Side-chain changes in a nanobody against TsaE

A methionine, flexible and hydrophobic, lay next to a phenylalanine in an otherwise largely acidic helical stretch of the target. That target was the tRNA threonylcarbamoyladenosine biosynthesis protein TsaE from a Thiotrichales bacterium, and the binder was a nanobody of 124 residues.

Target sequence: MQQLGATLALAIPKDKVTVIFLHGDLGAGKTTLVQGFIKALGYTGNVTSPTYNLVTEYPSLTPAVYHFDLYRLNSPEELEFMGIRDYFVSSSISLLEWPENGRGCLPVADIEITIAIQDISRVVNIKQL

Starting nanobody: QVQLVESGGGLVQAGDSLRLACAASGITISTYFMGWFRQAPGKEREYIARIAKKTGSTYYADSVKGRYTISRDNAKNTAYLQMNSLKPEDTANYYCAAQRTLGLYKDLEYIDYWGQGTQVTVSS

Predicted complex (target, then binder):
């Protein structure tokens, strides 16, 4: 899963706003994919889920990377009040776990990734929009 | 060391205007969501205004919408709250706040830095 994240990171344009939705159940490998993605762009620190702040920023990367985890979001309207749109206005890559919890208040994804557990393996569907 | 220092509070009459300032040191405010809270005697702290770090988009609580304006001057590293048409119910301690990342709207635990507060008193 980390290697898939790394491969994806090298394929993403660096001069655009790219929004990536990560679908899958708890333990499917969404955060592990994000770890591989962020490390492949040169980040050397710890990569953990932004459980309580909803977002972790990686502004030292070029372009900046934003990792969202919307698992604990109570309603989509909270995103508007917190000013989430600020993250989508300049060259950046956003990776959103649990994007269904933000329905109606998120931008249209450029890439949707669905990770399903099938016995001892993962099935990954990647849809470029 | 990070400090947020509010100023511009005072005693005014209903209908008056005031401008609060929040001078920051130890951080660069252009990398933070800057906000204002207020706390009236015996009440909980209320989130009243916020300005986004990149777009400058703003949020206002319904209680102040249309009367208050948040702004900032990145060169002076200072956030402002313009308060117009003040009412006695606007009497409170006003606190500047800085938040690096998004958190839950009403959860004060996600605020990274607080000012000491400035008192605004509006008499009838």
């Amino acid at each position: 899963m980390q290697q898939l994240g790394a491969t994806l990171a090298l394929a993403i344009p660096k001069d655009k706003v790219t929004v990536i939705f990560l679908h899958g159940d708890l333990g499917a490998g969404k955060t592990t994919l994000v770890q591989g993605f962020i490390k492949a762009l040169g980040y050397t620190g710890n990569v953990t889920s932004p459980t309580y702040n909803l977002v972790t920023e990686y502004p030292s990367l070029t372009p900046a990377v934003y990792h969202f985890d919307l698992y604990r979001l109570n309603s989509p309207e909270e995103l508007e009040f917190m000013g989430i749109r600020d993250y989508f206005v300049s060259s950046s890559i956003s990776l959103l776990e649990w994007p269904e919890n933000g329905r109606g208040c998120l931008p249209v994804a450029d890439i949707e990734i669905t990770i399903a557990i099938q016995d001892i393996s993962r099935v990954v569907n990647i849809k470029q929009l | 060391q990070v400090q947020l220092v509010e100023s511009g509070g005072g005693l005014v009459q209903a209908g008056d205007s005031l401008r609060l300032a929040c001078a920051a040191s130890g951080i660069t405010i252009s990398t933070y969501f800057m906000g204002w809270f207020r706390q009236a005697p015996g009440k909980e702290r209320e989130y009243i205004a916020r300005i986004a770090k990149k777009t400058g988009s703003t949020y206002y609580a319904d209680s102040v919408k249309g009367r208050y304006t948040i702004s900032r001057d990145n060169a002076k590293n200072t956030a402002y709250l313009q308060m117009n048409s003040l009412k006695p119910e606007d009497t409170a301690n006003y606190y500047c706040a800085a938040q690096r990342t998004l958190g839950l709207y009403k959860d004060l635990e996600y605020i990274d830095y607080w000012g000491q507060g400035t008192q605004v008193t509006v008499s009838s």

The methionine was M82, and its helical neighbors included E78, E80, F81, I84, D86 and Y87. Target strands added V55 and E57 to the site, and loops supplied residues such as Y52, L54 and V89. Numbering ran sequentially along each chain, without an antibody numbering scheme.

All structures and binding outcomes here were computational estimates, and none was measured. Each step was made on the best design so far, called the parent sequence, and compared with it. The starting nanobody could not be placed reliably on the target.

Step 1. Changing R to Q at position 100, in CDR3, was predicted to leave binding about the same. The mutation removed a positive charge while keeping a long polar side chain. Neither version had a dependable position on the target, so no contacts could be compared, and the parent sequence was kept.

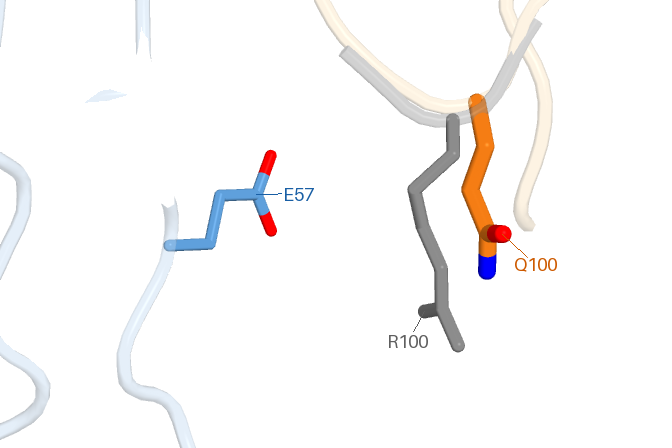
R to Q at position 100 near target E57, with the old side chain in gray, the new one in orange and target residues in blue. In every panel, a dashed line is a polar contact in that particular model; the text follows the consensus of the predictions, so the two can differ.

Step 2. Binding was evaluated for Y to M at position 110, in CDR3, which neither helped nor hurt in the prediction. A flexible hydrophobic chain replaced an aromatic ring and its hydroxyl. The binder's placement remained uncertain, and the mutation was set aside.

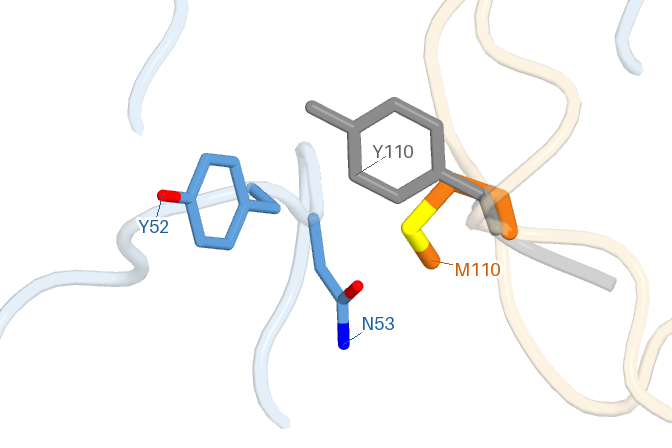
Y to M at position 110, with target Y52 and N53.

Step 3. With K to R at position 53 in CDR2 and G to Y at position 103 in CDR3, the binder was predicted to underperform the parent sequence. The first mutation kept a positive charge on a broader group, and the second put a large ring where there had been no side chain. No trustworthy contacts emerged, and this step could not separate their effects. Both were dropped.

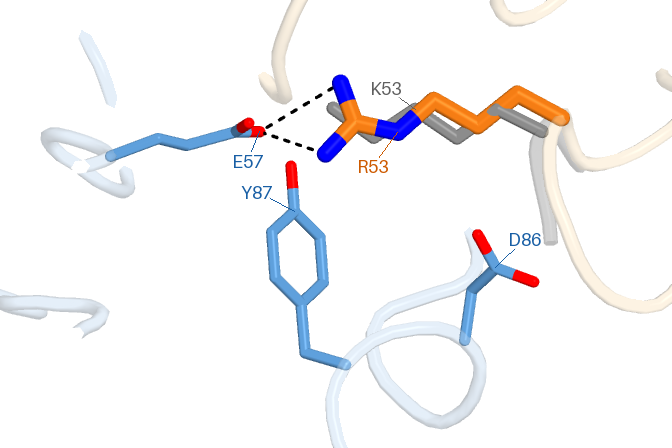
K to R at position 53, with target E57, D86 and Y87.

Step 4. Modeling suggested that, upon changing F to M at position 33 in CDR1, the binder lost affinity. The position stayed hydrophobic but gave up a flat, rigid ring. Without a settled complex, the loss could not be traced to any target residue, and the phenylalanine stayed.

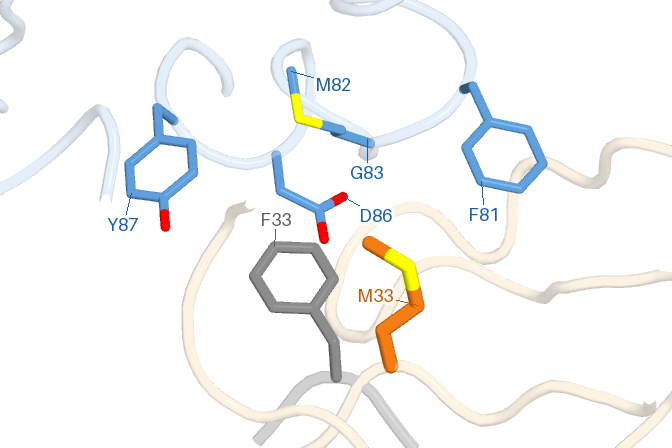
F to M at position 33, with target F81, M82, G83, D86 and Y87.

Step 5. Applied to the same parent sequence, F to N at position 33 was predicted to be detrimental to binding. Again there was no reliable structure to inspect. Since a small polar amide and a hydrophobic methionine had both fallen short, the ring itself may have mattered, and it was retained.

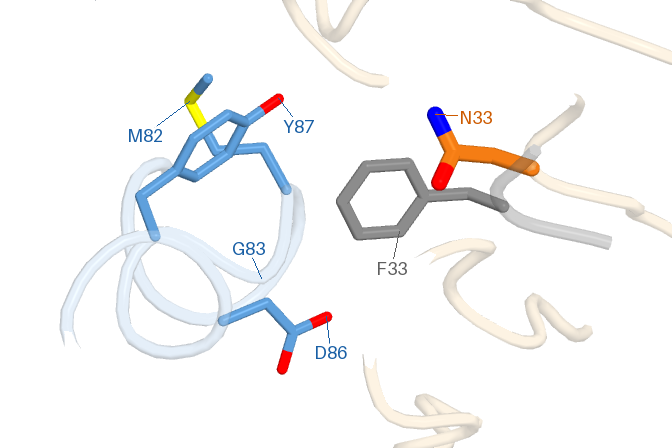
F to N at position 33, with target M82, G83, D86 and Y87.

Step 6. The mutation G to Y at position 103, this time alone, gave predicted binding that was probably indistinguishable from the parent sequence's. The binder still lacked a clear placement, and the tyrosine was not adopted. The result suggested that the loss in step 3 came from arginine at position 53 or from the combination.

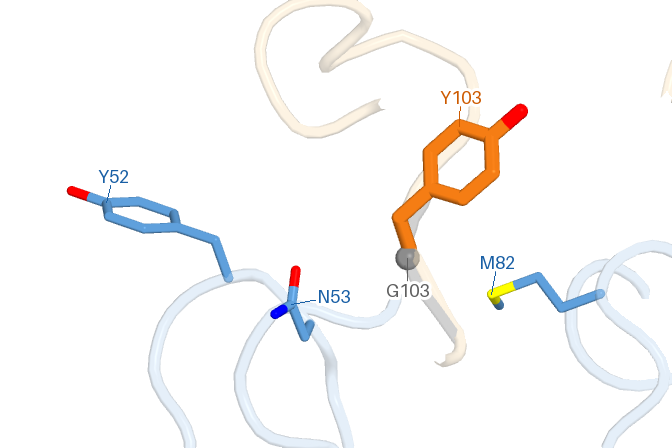
G to Y at position 103, with target Y52, N53 and M82.

Step 7. When the binder took on T to I at position 55, in CDR2, the computed result was a loss of binding. Isoleucine kept threonine's branch close to the backbone, but it was larger and had no hydroxyl. The uncertain structures could not show which difference counted, and threonine stayed.

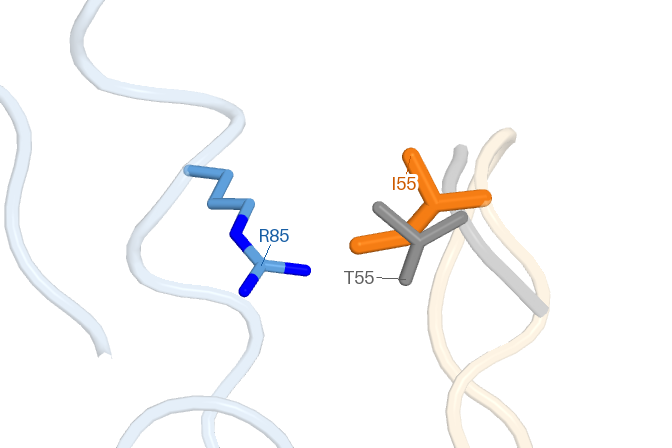
T to I at position 55, with target R85 and the old binder laid onto the new pose.

Step 8. The next mutation evaluated was R to W at position 50, in CDR2, which hurt predicted binding. A bulky neutral ring system replaced a flexible, positively charged hydrogen-bond donor. The charge might have suited this acidic site, although no dependable contacts supported that reading. The arginine was kept.

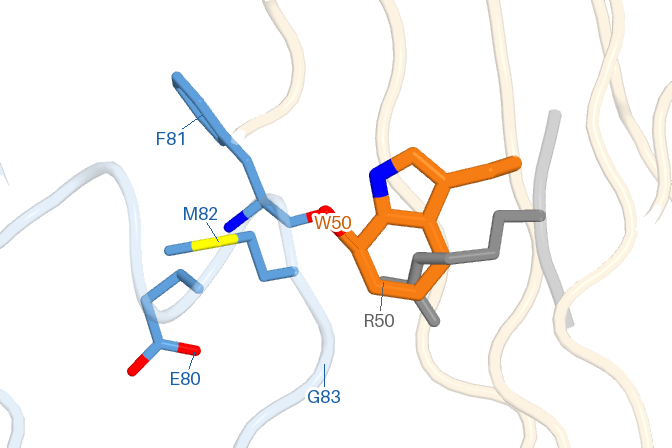
R to W at position 50, with target E80, F81, M82 and G83.

Step 9. Carrying T to V at position 55 and L to S at position 104, the binder was expected to bind less well than the parent sequence. CDR2 lost a hydroxyl, while CDR3 traded a hydrophobic side chain for a small polar one. The docking remained unresolved, neither mutation could be blamed individually, and both were discarded.

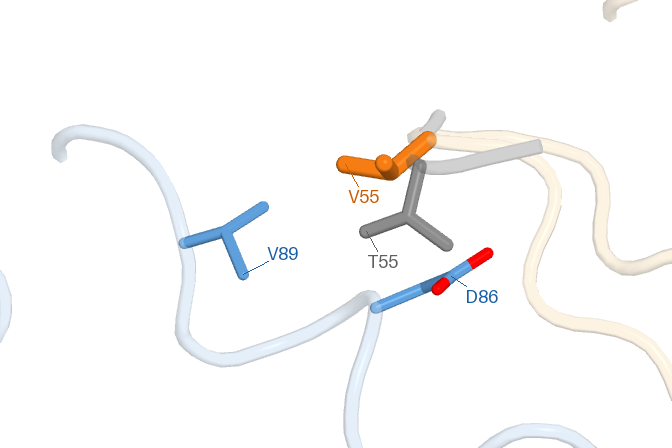
T to V at position 55, with target D86 and V89.

Step 10. Upon changing K to I at position 54, in CDR2, the modeled binder roughly retained its affinity. Removing this positive charge had no evident cost, but tolerance in a binder with no settled placement said little about what the position needed. The starting nanobody remained the parent sequence.

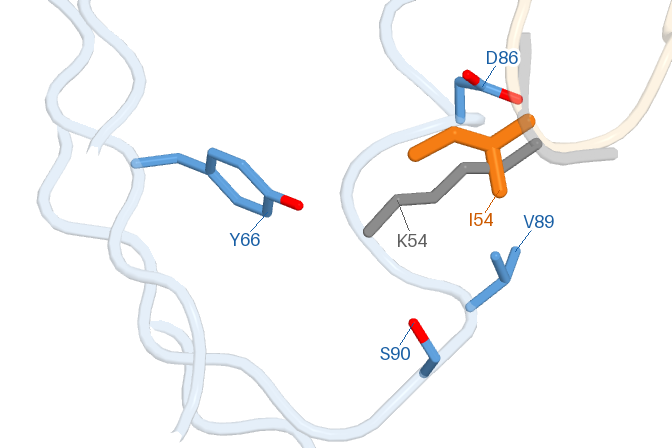
K to I at position 54, with target Y66, D86, V89 and S90.

Step 11. The mutation L to I at position 102, in CDR3, was predicted to be highly beneficial for binding. The binder now had a credible position, with I102 nestled against target L54, M82, I84 and Y87. These residues formed a largely hydrophobic cluster, well suited to an aliphatic side chain. Leucine and isoleucine have the same atoms, but isoleucine branches one carbon nearer the backbone. That shape probably fitted the cluster better or steadied the loop, although no reliable leucine complex existed for comparison. This design became the parent sequence.

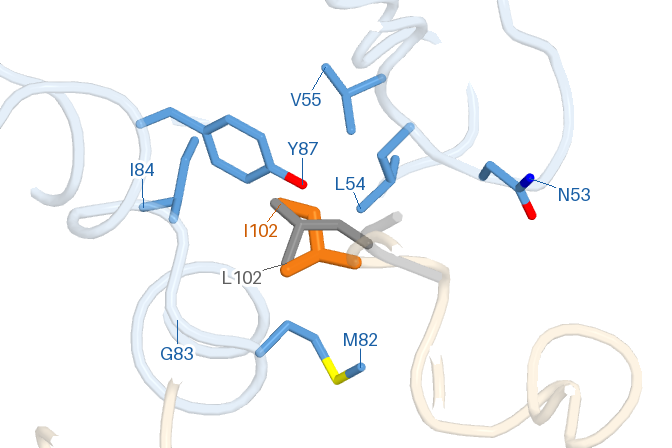
L to I at position 102, with target N53, L54, V55, M82, G83, I84 and Y87.

Step 12. Changing I to V at position 102 gave a binder predicted to be far looser than the new parent sequence. Valine still reached target M82 and Y87 but no longer touched L54 or I84, and the binder's Y105 lost its contact with target E78. Valine has the same early branch as isoleucine and is one carbon shorter. Taken with the leucine result, this suggested that the cluster needed both the branching and the reach of isoleucine, which was kept.

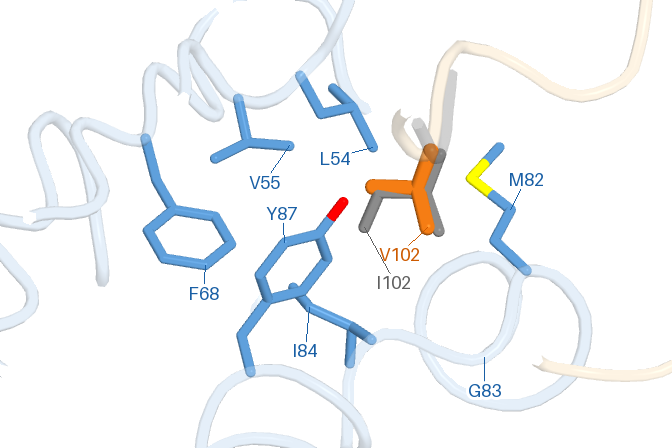
I to V at position 102, with target L54, V55, F68, M82, G83, I84 and Y87.

Step 13. When the binder took on T to R at position 55 together with T to M at position 101, the predicted result was a large loss of binding. In the parent sequence, T55 hydrogen-bonded to target D86 through both side chain and backbone and lay against D86 and V89. The binder's T101 rested on target V55 and E57. With both threonines replaced, the complex was no longer well defined. The longer side chains may have crowded these close contacts, even though arginine's charge complemented D86. The loss could not be divided between the mutations, and neither was kept.

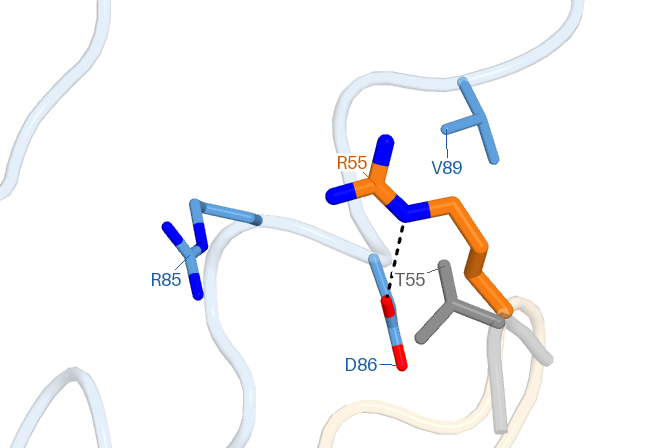
T to R at position 55, with target R85, D86 and V89.

Step 14. Binding was evaluated again for F to M at position 33, now alongside I102, and the mutation greatly hurt the prediction. The F33 ring had lain against target G83, D86 and Y87, whereas the methionine variant could not be placed reliably. Glycine leaves the backbone exposed, and a flat ring can cover such a surface while meeting a neighboring tyrosine. This offered a plausible reason why neither methionine nor, earlier, asparagine had substituted for F33, which stayed.

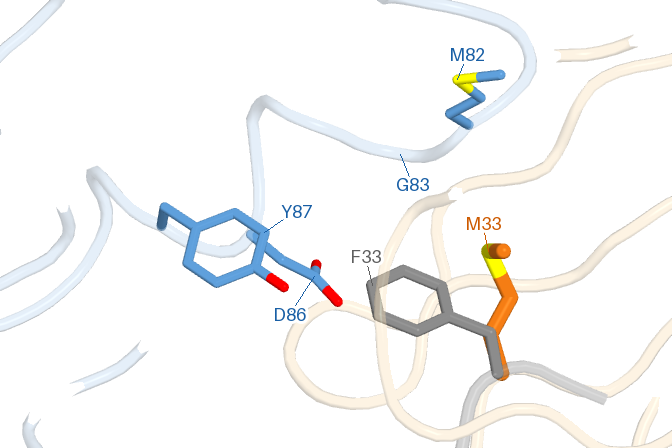
F to M at position 33, with target M82, G83, D86 and Y87.

Step 15. With T to V at position 55 as its only new mutation, the binder fell far below the parent sequence in predicted binding. Threonine's hydrogen bonds to target D86 and its contact with V89 gave way to an uncertain placement. Valine is nearly the same size and shape but has a methyl in place of the hydroxyl, so the side-chain hydrogen bond was the likely missing piece. Every replacement tried here had lacked that hydroxyl, and T55 was retained.

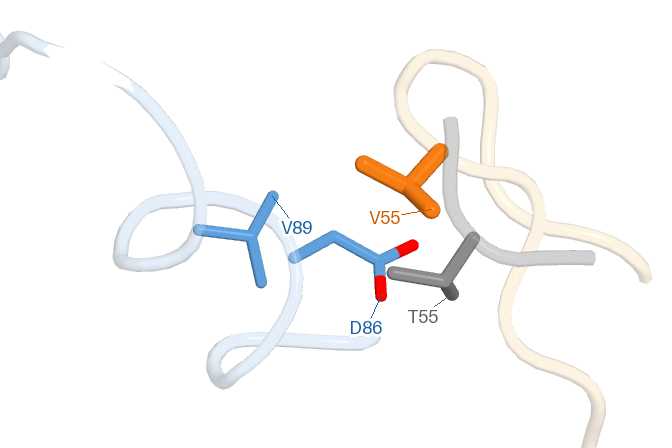
T to V at position 55, with target D86 and V89.

Step 16. Modeling suggested that, upon changing Q to D at position 99 in CDR3, the binder lost much of its affinity. Glutamine had only grazed target M82, yet the aspartate variant had no dependable placement. So slight a contact did not explain the size of the loss. A negative charge may have been unfavorable beside M82 and its acidic neighbors, or it may have disturbed the loop. The mutation was rejected.

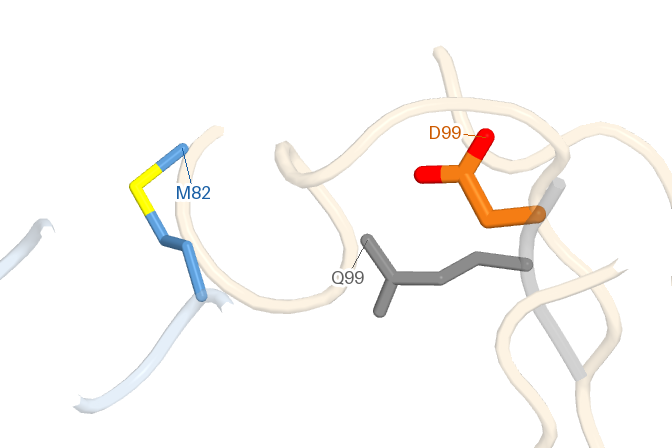
Q to D at position 99, with target M82.

Step 17. Applied together in CDR3, Y to L at position 105 and Y to F at position 110 were predicted to benefit binding. L105 touched target E78, F81 and M82, as the tyrosine had. Y110 had hydrogen-bonded to the backbone of target Y52 and rested against Y52 and N53, while F110 contacted M82 instead. Both mutations removed a hydroxyl, so more fully hydrophobic packing around M82 may have outweighed the lost hydrogen bond. Neither was tried alone, and the credit belonged to the pair, which entered the parent sequence.

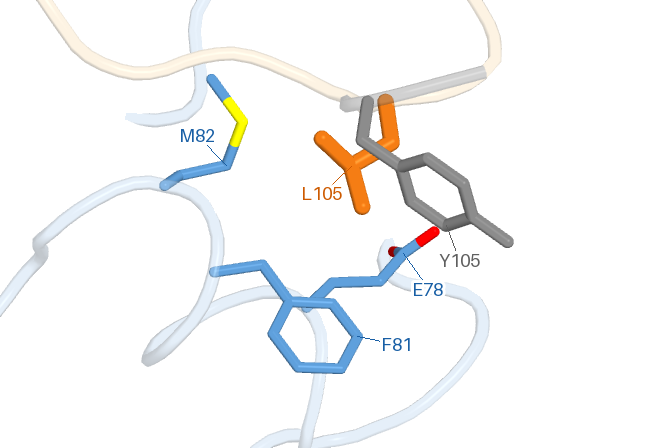
Y to L at position 105, with target E78, F81 and M82.

Step 18. The mutation Q to H at position 99 gave a binder predicted to be tighter than that parent sequence. Histidine, like glutamine, only brushed target M82, so its own contacts did not account for the gain. Elsewhere, the binder's R50 gained a contact with target F81, and its Y59 gained one with target E80. Histidine, polar but without aspartate's negative charge, may have subtly shifted how the loops sat on the target. It was carried forward.

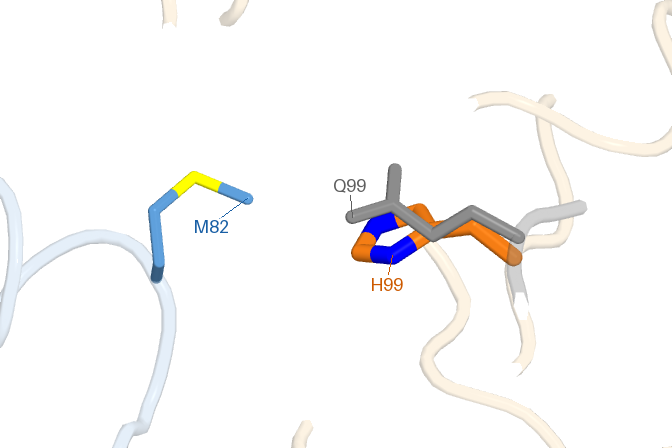
Q to H at position 99, with target M82.

The best design overall came from step 18 and combined Q to H at position 99, L to I at position 102, Y to L at position 105 and Y to F at position 110. Its predicted binding was far better than that of the starting nanobody, although the modeled interface carried only moderate confidence.

Final nanobody: QVQLVESGGGLVQAGDSLRLACAASGITISTYFMGWFRQAPGKEREYIARIAKKTGSTYYADSVKGRYTISRDNAKNTAYLQMNSLKPEDTANYYCAAHRTIGLLKDLEFIDYWGQGTQVTVSS

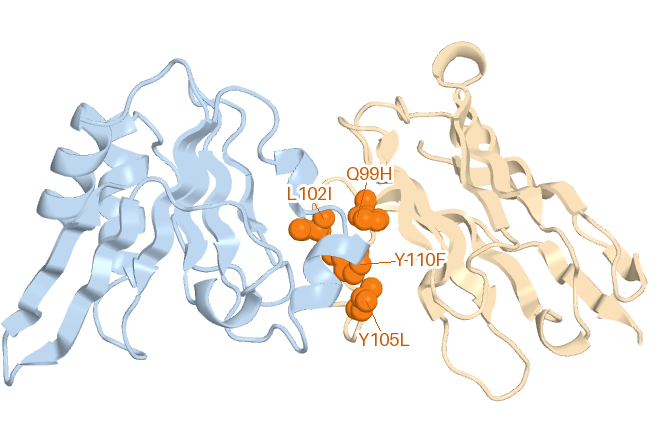
The whole final complex, with the target in pale blue, the binder in pale orange and the side chains that differ from the start as orange spheres.

The predictions favored a hydrophobic center built on isoleucine at binder position 102. It fitted among target L54, M82, I84 and Y87, and its backbone hydrogen-bonded to L54 and Y87. An aromatic ring was preferred at position 33, against target G83, D86 and Y87. Leucine at 105 and phenylalanine at 110 were favored as a pair around target M82, and histidine was the best residue tried at 99. The binder's framework Y47 and its L104 added further packing, though neither was changed on its own.

Beside that center, the models favored polar partners from CDR2. Position 55 called for threonine's small side chain and hydroxyl at target D86, to which the backbone of binder residues 53 to 55 also hydrogen-bonded. In the final model, the binder's K53 formed a salt bridge with target E57, and its R50 hydrogen-bonded to the backbone of target E80 and F81. The changes to avoid, according to the predictions, were leucine or valine at 102, loss of the ring at 33 or the hydroxyl at 55, aspartate at 99 and, on weaker structural evidence, tryptophan at 50.